Side-chain swaps in a minibinder against a Shewanella outer membrane protein

An arginine stood out on the target's strands, a long, charged side chain in a largely hydrophobic site. The target was an outer membrane protein beta-barrel domain-containing protein from Shewanella, and the binder was a 63-residue minibinder that met it with two helices. Every structure and every effect on binding described here came from computation, not from experiment.

Target sequence: MKKLSLVAVSLLSALVAGQASAAADTTGFYVGGALNRVAVDVFDDSDTGTGFGVYGGYNFNEWFGLEANLFATADLGDSDTDVTAGALTFTPKFTLQINDMFSAYAKVGVASMAMNFDGFGFDEDFTGFGWTYGVGINAAVTEHLNVRFSYDVTTGDLDADHSYLNVNDIDTDMKQLAIGVHYQF

Starting binder: NPEHAQRLFIETIREAAELALSVLRRFLEEFGIDGEEEIIDFFEDMIDDNIGNMEDAFEELNQ

The predicted pose of the binder on its target:
Amino acid sequence: MKKLSLVAVSLLSALVAGQASAAADTTGFYVGGALNRVAVDVFDDSDTGTGFGVYGGYNFNEWFGLEANLFATADLGDSDTDVTAGALTFTPKFTLQINDMFSAYAKVGVASMAMNFDGFGFDEDFTGFGWTYGVGINAAVTEHLNVRFSYDVTTGDLDADHSYLNVNDIDTDMKQLAIGVHYQF
Amino acid sequence: NPEHAQRLFIETIREAAELALSVLRRFLEEFGIDGEEEIIDFFEDMIDDNIGNMEDAFEELNQ
Repeated sequence: MKKLSLVAVSLLSALVAGQASAAADTTGFYVGGALNRVAVDVFDDSDTGTGFGVYGGYNFNEWFGLEANLFATADLGDSDTDVTAGALTFTPKFTLQINDMFSAYAKVGVASMAMNFDGFGFDEDFTGFGWTYGVGINAAVTEHLNVRFSYDVTTGDLDADHSYLNVNDIDTDMKQLAIGVHYQF
Repeated sequence: NPEHAQRLFIETIREAAELALSVLRRFLEEFGIDGEEEIIDFFEDMIDDNIGNMEDAFEELNQ
């Protein structure tokens, strides 16, 4: 029992401690996925749930890259409603190396946002463009494998696709707290 | 065999998430961040909820 736990801890420690690369060696493409907790705020109302995303981009050097991110939520609604949300974002990304393993980054850019509400006899799509900004911590686990912890805010005004009452300019915030893994080429 | 592929996908996600949690613990300990267990619990719950939703979606697909 104790020997098995020691071996498991030792293997995990060796895997994590086997870091090789610093930010200066991270030029190139990357692609990954993330799991999210998502809060969608519409005016003063908020719905939370799970989401997931895929992301990728290109690091031009140790401090500057461009990233695309696509995320979608699971159903955020209750037993009477179905609510889903998502966005496609494009962001410059700025990185500051903390040590050999960890770096911090910020990103800011544009978003194409979507939300669907289905309930009470209505099925309505809401779409719009907005802004996104985020911060995070990146960990270089190996020369290629990276882990990320991020907080993103995507904000914009959404419009209903079927405008029965001129429903426009619906202030919408999508907040994401995420853990992700990506491969750096 | 699609059910085998689904299980492999879920296990791969679970393994990646566990690696990420171990890295998160290392970060929180290295920089002395307060509330380590609350932060880890939050992400563990998020991961479990996400995996549960994926399993439910696959189960519905297999019917």

In the starting model, binder helix 1 laid A20, V23 and L24 against the patch formed by target V147, F149 and I179, while its F27, E30 and F31 gathered around target F102. On helix 2, F42, M46 and D49 surrounded the arginine, target R37, with D49 forming a salt bridge. Each candidate was made from the incumbent, the best design so far, and compared with it.

Given F43V, the binder was predicted to bind about as well as before. The phenylalanine on helix 2 had rested against target L177, A178 and I179, whereas valine only grazed I179. A large ring therefore seemed dispensable here, but the swap was not kept.

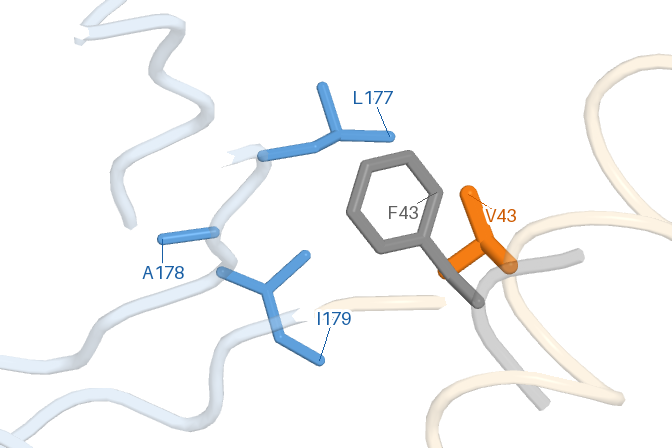
F43V beside target L177, A178 and I179, with the old side chain gray, the new one orange and target residues blue. Dashes in these pictures mark polar contacts in a single prediction; the description keeps to bonds found in a majority of the models.

The model suggested that A20Y/F43Y/I47F severely hindered recognition of the target. No reliable pose emerged, so the new contacts could not be read. Binder A20 had sat against target V147 and I179, and a tyrosine might not fit there, though the three swaps could not be judged separately. The incumbent stayed.

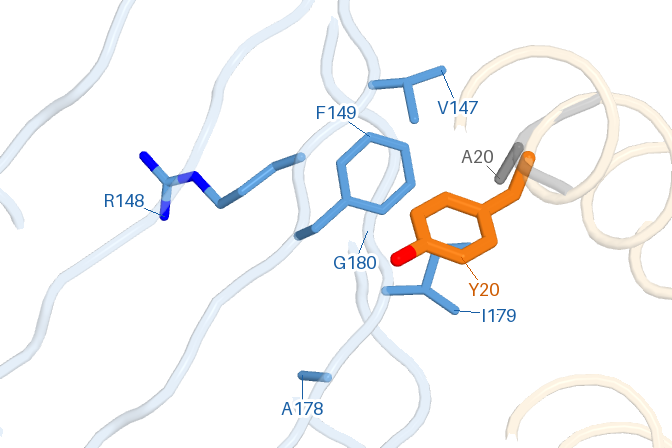
A20Y, with the variant laid onto the earlier pose, near target V147, F149 and I179.

When M46L was introduced, the modelled complex was about as tight as before. Leucine kept the methionine's contacts with target L35, N36 and R37 and gave up the one with I179. Another sizeable aliphatic side chain could apparently do the same job on helix 2. Methionine was retained.

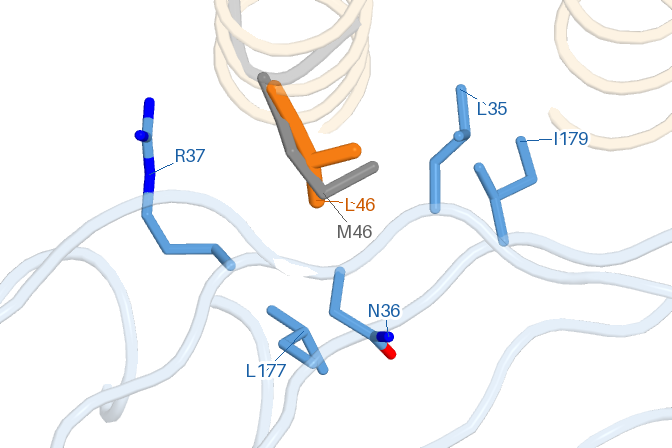
M46L near target L35, N36, R37 and I179, with the old binder laid onto the new pose.

For M54F, predicted binding improved. Methionine at this helix 2 position had only brushed target L35, while phenylalanine settled against both L35 and F52. The broad ring probably covered hydrophobic surface that the flexible chain had left unused. This candidate became the incumbent.

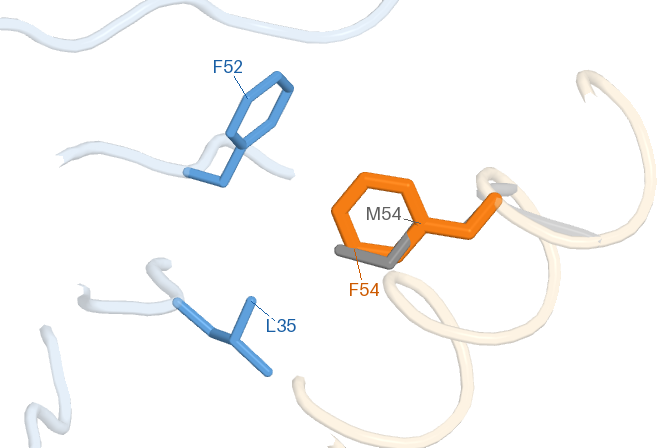
M54F beside target L35 and F52, with the old binder laid onto the new pose.

Given M46N, the model expected diminished binding. Asparagine made a hydrogen bond to the backbone of target N36 and still touched R37, but no longer reached L35 or I179. Binder F54 also lost target L35. The new bond apparently did not repay the lost nonpolar packing, and the swap was dropped.

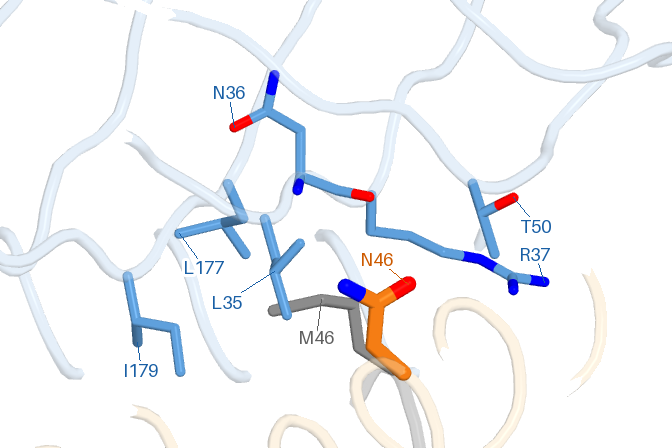
M46N among target L35, N36, R37 and I179.

With F43Y, the binder was predicted to bind much as the incumbent did. Tyrosine held on to target L177 and I179 but not A178. Elsewhere, binder A20 gained target V147, while binder I47 and F54 lost target I179 and L35, respectively. These shifts may have roughly cancelled, and the incumbent stood.

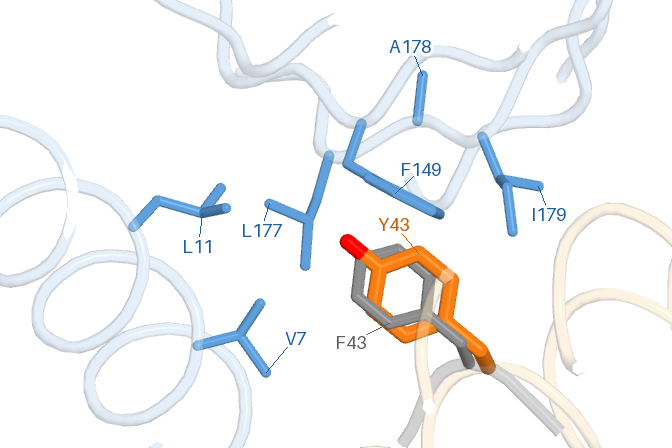
F43Y with target V7, L177, A178 and I179.

The model suggested that A5S/I13V/F43Y enhanced recognition of the target. On helix 1, position 5 had no lasting contact before or after, and position 13 only skimmed target L35 either way. Y43 traded target A178 for V7, in a helix of the target. Binder F42 gained target K3 and L4, binder A20 gained target V147, and binder I47 lost target I179. The added contact with the target's helix may have helped, but F43Y alone had been neutral, so no single swap could be credited. All three were carried forward.

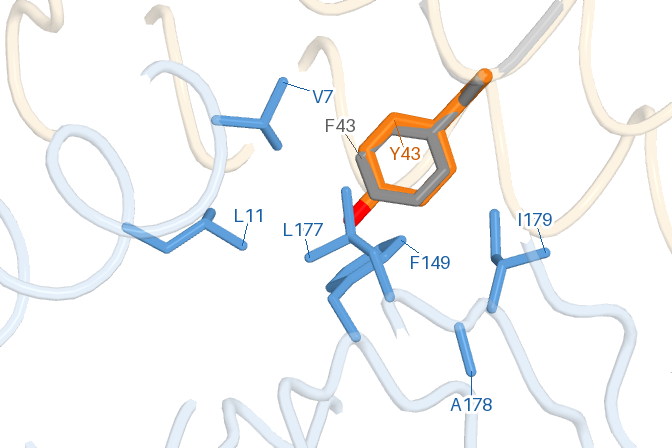
F43Y near target V7, L11, L177 and I179.

When L24T was introduced, the computed complex was weaker. Threonine on helix 1 still touched target F149, as leucine had, but its neighbors' contacts shifted: binder V23 lost F149, binder F27 exchanged target A14 for F149, and binder I39 lost target V7. A shorter, polar side chain was probably a poorer partner for the target's aromatic ring. Leucine stayed.

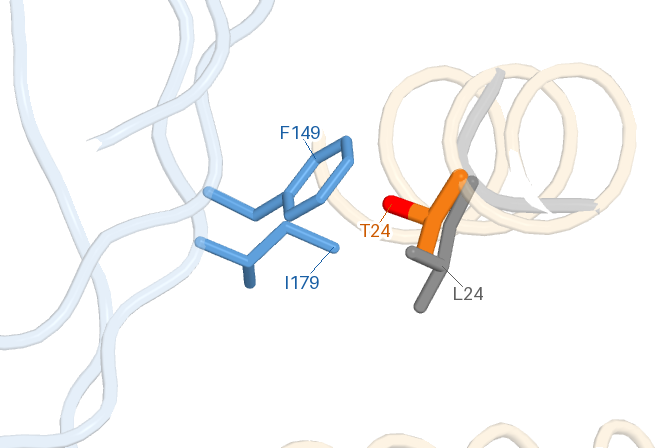
L24T beside target F149 and I179, with the old binder laid onto the new pose.

The predicted consequence of D56K was better binding. Neither aspartate nor lysine at this helix 2 position made a persistent contact with the target, so the contacts did not explain the gain. Reducing the negative charge of a very acidic binder was one possible cause. The candidate became the incumbent.

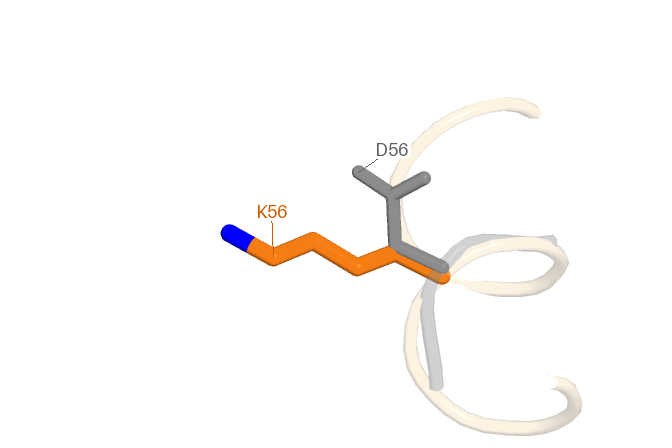
D56K, with no target residue close enough to be drawn.

Given M46A, the model expected greatly diminished binding. Of the methionine's partners, target L35, N36, R37 and I179, alanine kept only R37. Binder I47 shifted from target L35 to I179, and on the other helix L19 and A20 lost target L145 and V147. Taken with the leucine and asparagine results, this suggested that nonpolar bulk at position 46 helped seat both helices. The swap was discarded.

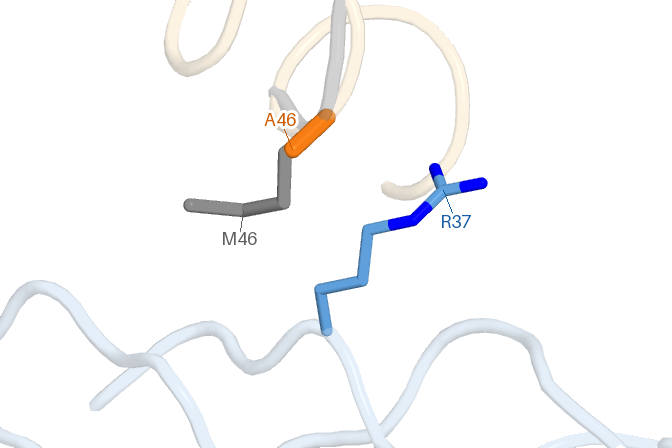
M46A beside target R37, with the old binder laid onto the new pose.

With I39V/Y43F/I47F, the binder was predicted to bind far worse. Positions 39 and 43 on helix 2 both lost target V7, although F43 picked up target A178 and F47 reached target I179 as well as L35. Binder L19 and A20 again lost target L145 and V147, and binder N50 lost its hydrogen bond to the backbone of target G51. Either the loss of V7 or crowding by the ring at position 47 could have contributed. The incumbent was unchanged.

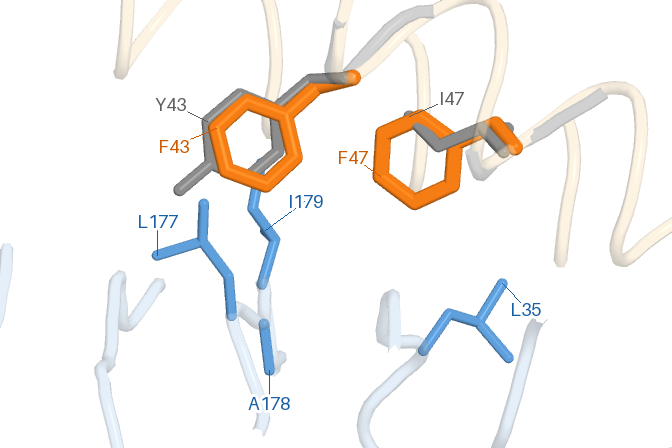
Y43F/I47F near target L35, L177, A178 and I179, with the old binder laid onto the new pose.

The model suggested that R26Y/F27L/F42E hindered recognition of the target. On helix 1, Y26 kept target M101 and added F102, while L27 kept target F102 and I137 and traded A14 for F149. On helix 2, glutamate at position 42 retained target K3 and V7 but lost the ring's contacts with L4, R37 and L177, and formed no salt bridge in return. Binder E30 also lost target N99 and F102, and binder I47 lost target L35. The cost could have arisen on either helix, and none of the swaps was kept.

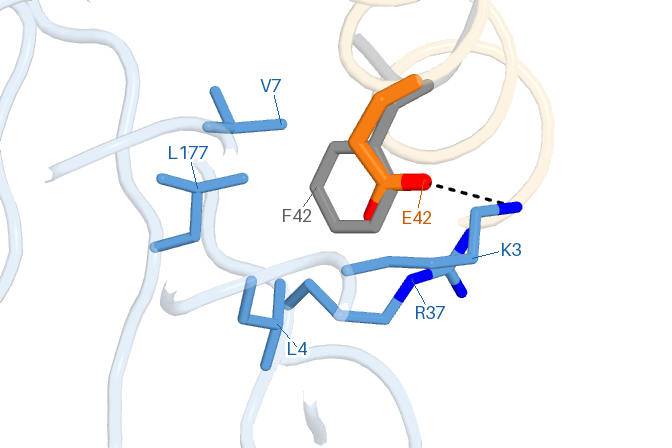
F42E among target K3, L4, V7, R37 and L177.

When N50Q was introduced, the predicted strength of the complex was little changed. The asparagine on helix 2 had touched target L35 and T50 and hydrogen-bonded to the backbone of N36 and G51. Glutamine instead bonded to target T50 and lay against T50 and G51. One polar arrangement seemed to stand in for the other, and asparagine was retained.

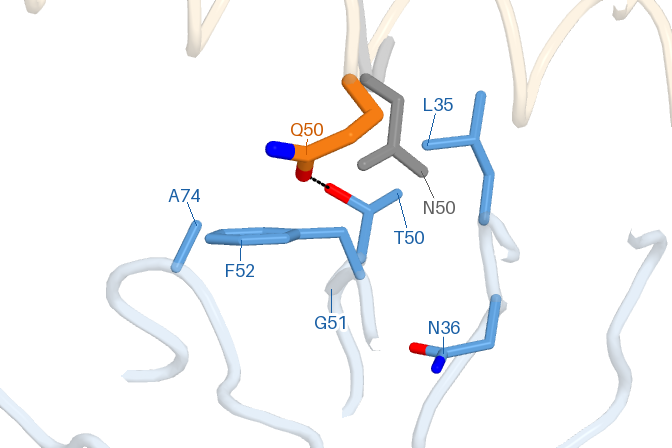
N50Q near target L35, N36, T50 and G51.

For E30A, computed binding worsened. The glutamate on helix 1 had hydrogen-bonded to N99 in a target loop and leaned against target F102, whereas alanine held no stable contact. The position probably needed the reach of the longer side chain, its polar tip, or both. Glutamate stayed.

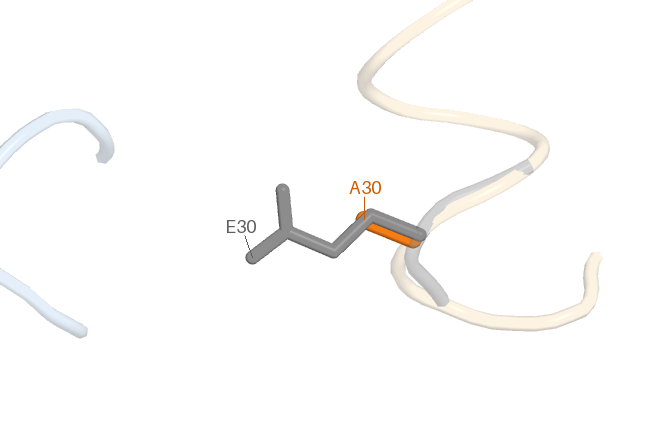
E30A, with the old binder laid onto the new pose and no target residue close enough to be drawn.

Given I33F/F42Y/F54D, the model expected sharply diminished binding. Position 33, in the binder's loop, lost target A14. Y42 hydrogen-bonded to target R37 and kept L177, but gave up K3, L4 and V7. D54 lost target L35 and F52, a patch poorly suited to a carboxylate. Binder L19 also lost target L145, and binder A20 moved from target V147 and I179 to F149. Removing the ring at position 54 plausibly contributed, given the earlier gain from M54F, but its share was not isolated. The candidate was set aside.

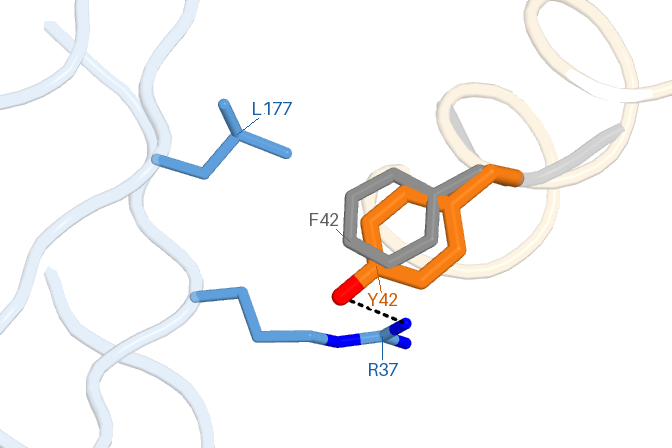
F42Y beside target R37 and L177, with the old binder laid onto the new pose.

The best design overall carried A5S/I13V/F43Y/M54F/D56K. It was predicted to bind far better than the starting design, and its interface was modelled with confidence.

Final binder: NPEHSQRLFIETVREAAELALSVLRRFLEEFGIDGEEEIIDFYEDMIDDNIGNFEKAFEELNQ

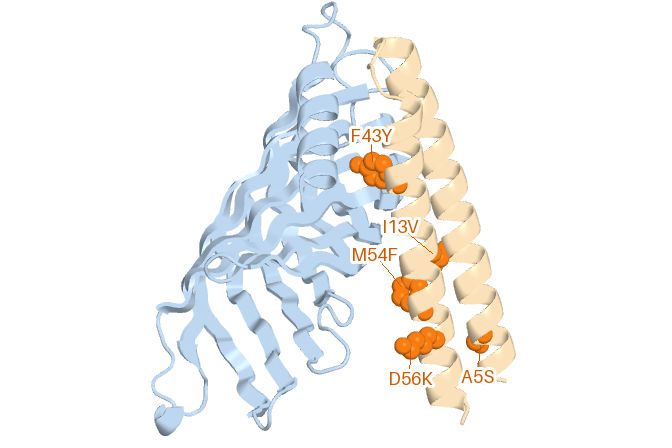
The whole final complex, with the target pale blue, the binder pale orange and the side chains that differ from the start as orange spheres.

For this target, the predictions favored a broad hydrophobic face with a few polar contacts. The clearest preferences on the binder were a sizeable aliphatic side chain, methionine or leucine, at position 46 against target L35, N36 and R37; phenylalanine at 54 against target L35 and F52; leucine at 24 against target F149; and glutamate at 30 reaching target N99. Lysine was favored over aspartate at 56, away from direct contact. Position 43 accepted valine, phenylalanine or tyrosine, and position 50 either amide. Binder F27, F42 and the D49 salt bridge to target R37 also carried the modelled interface, though none was tested alone. The predictions argued against small or polar replacements at 24 and 46 and against trimming position 30 to alanine. Less certainly, because these swaps came only in combinations, they disfavored aromatic rings at 20 and 47 and acids at 42 and 54.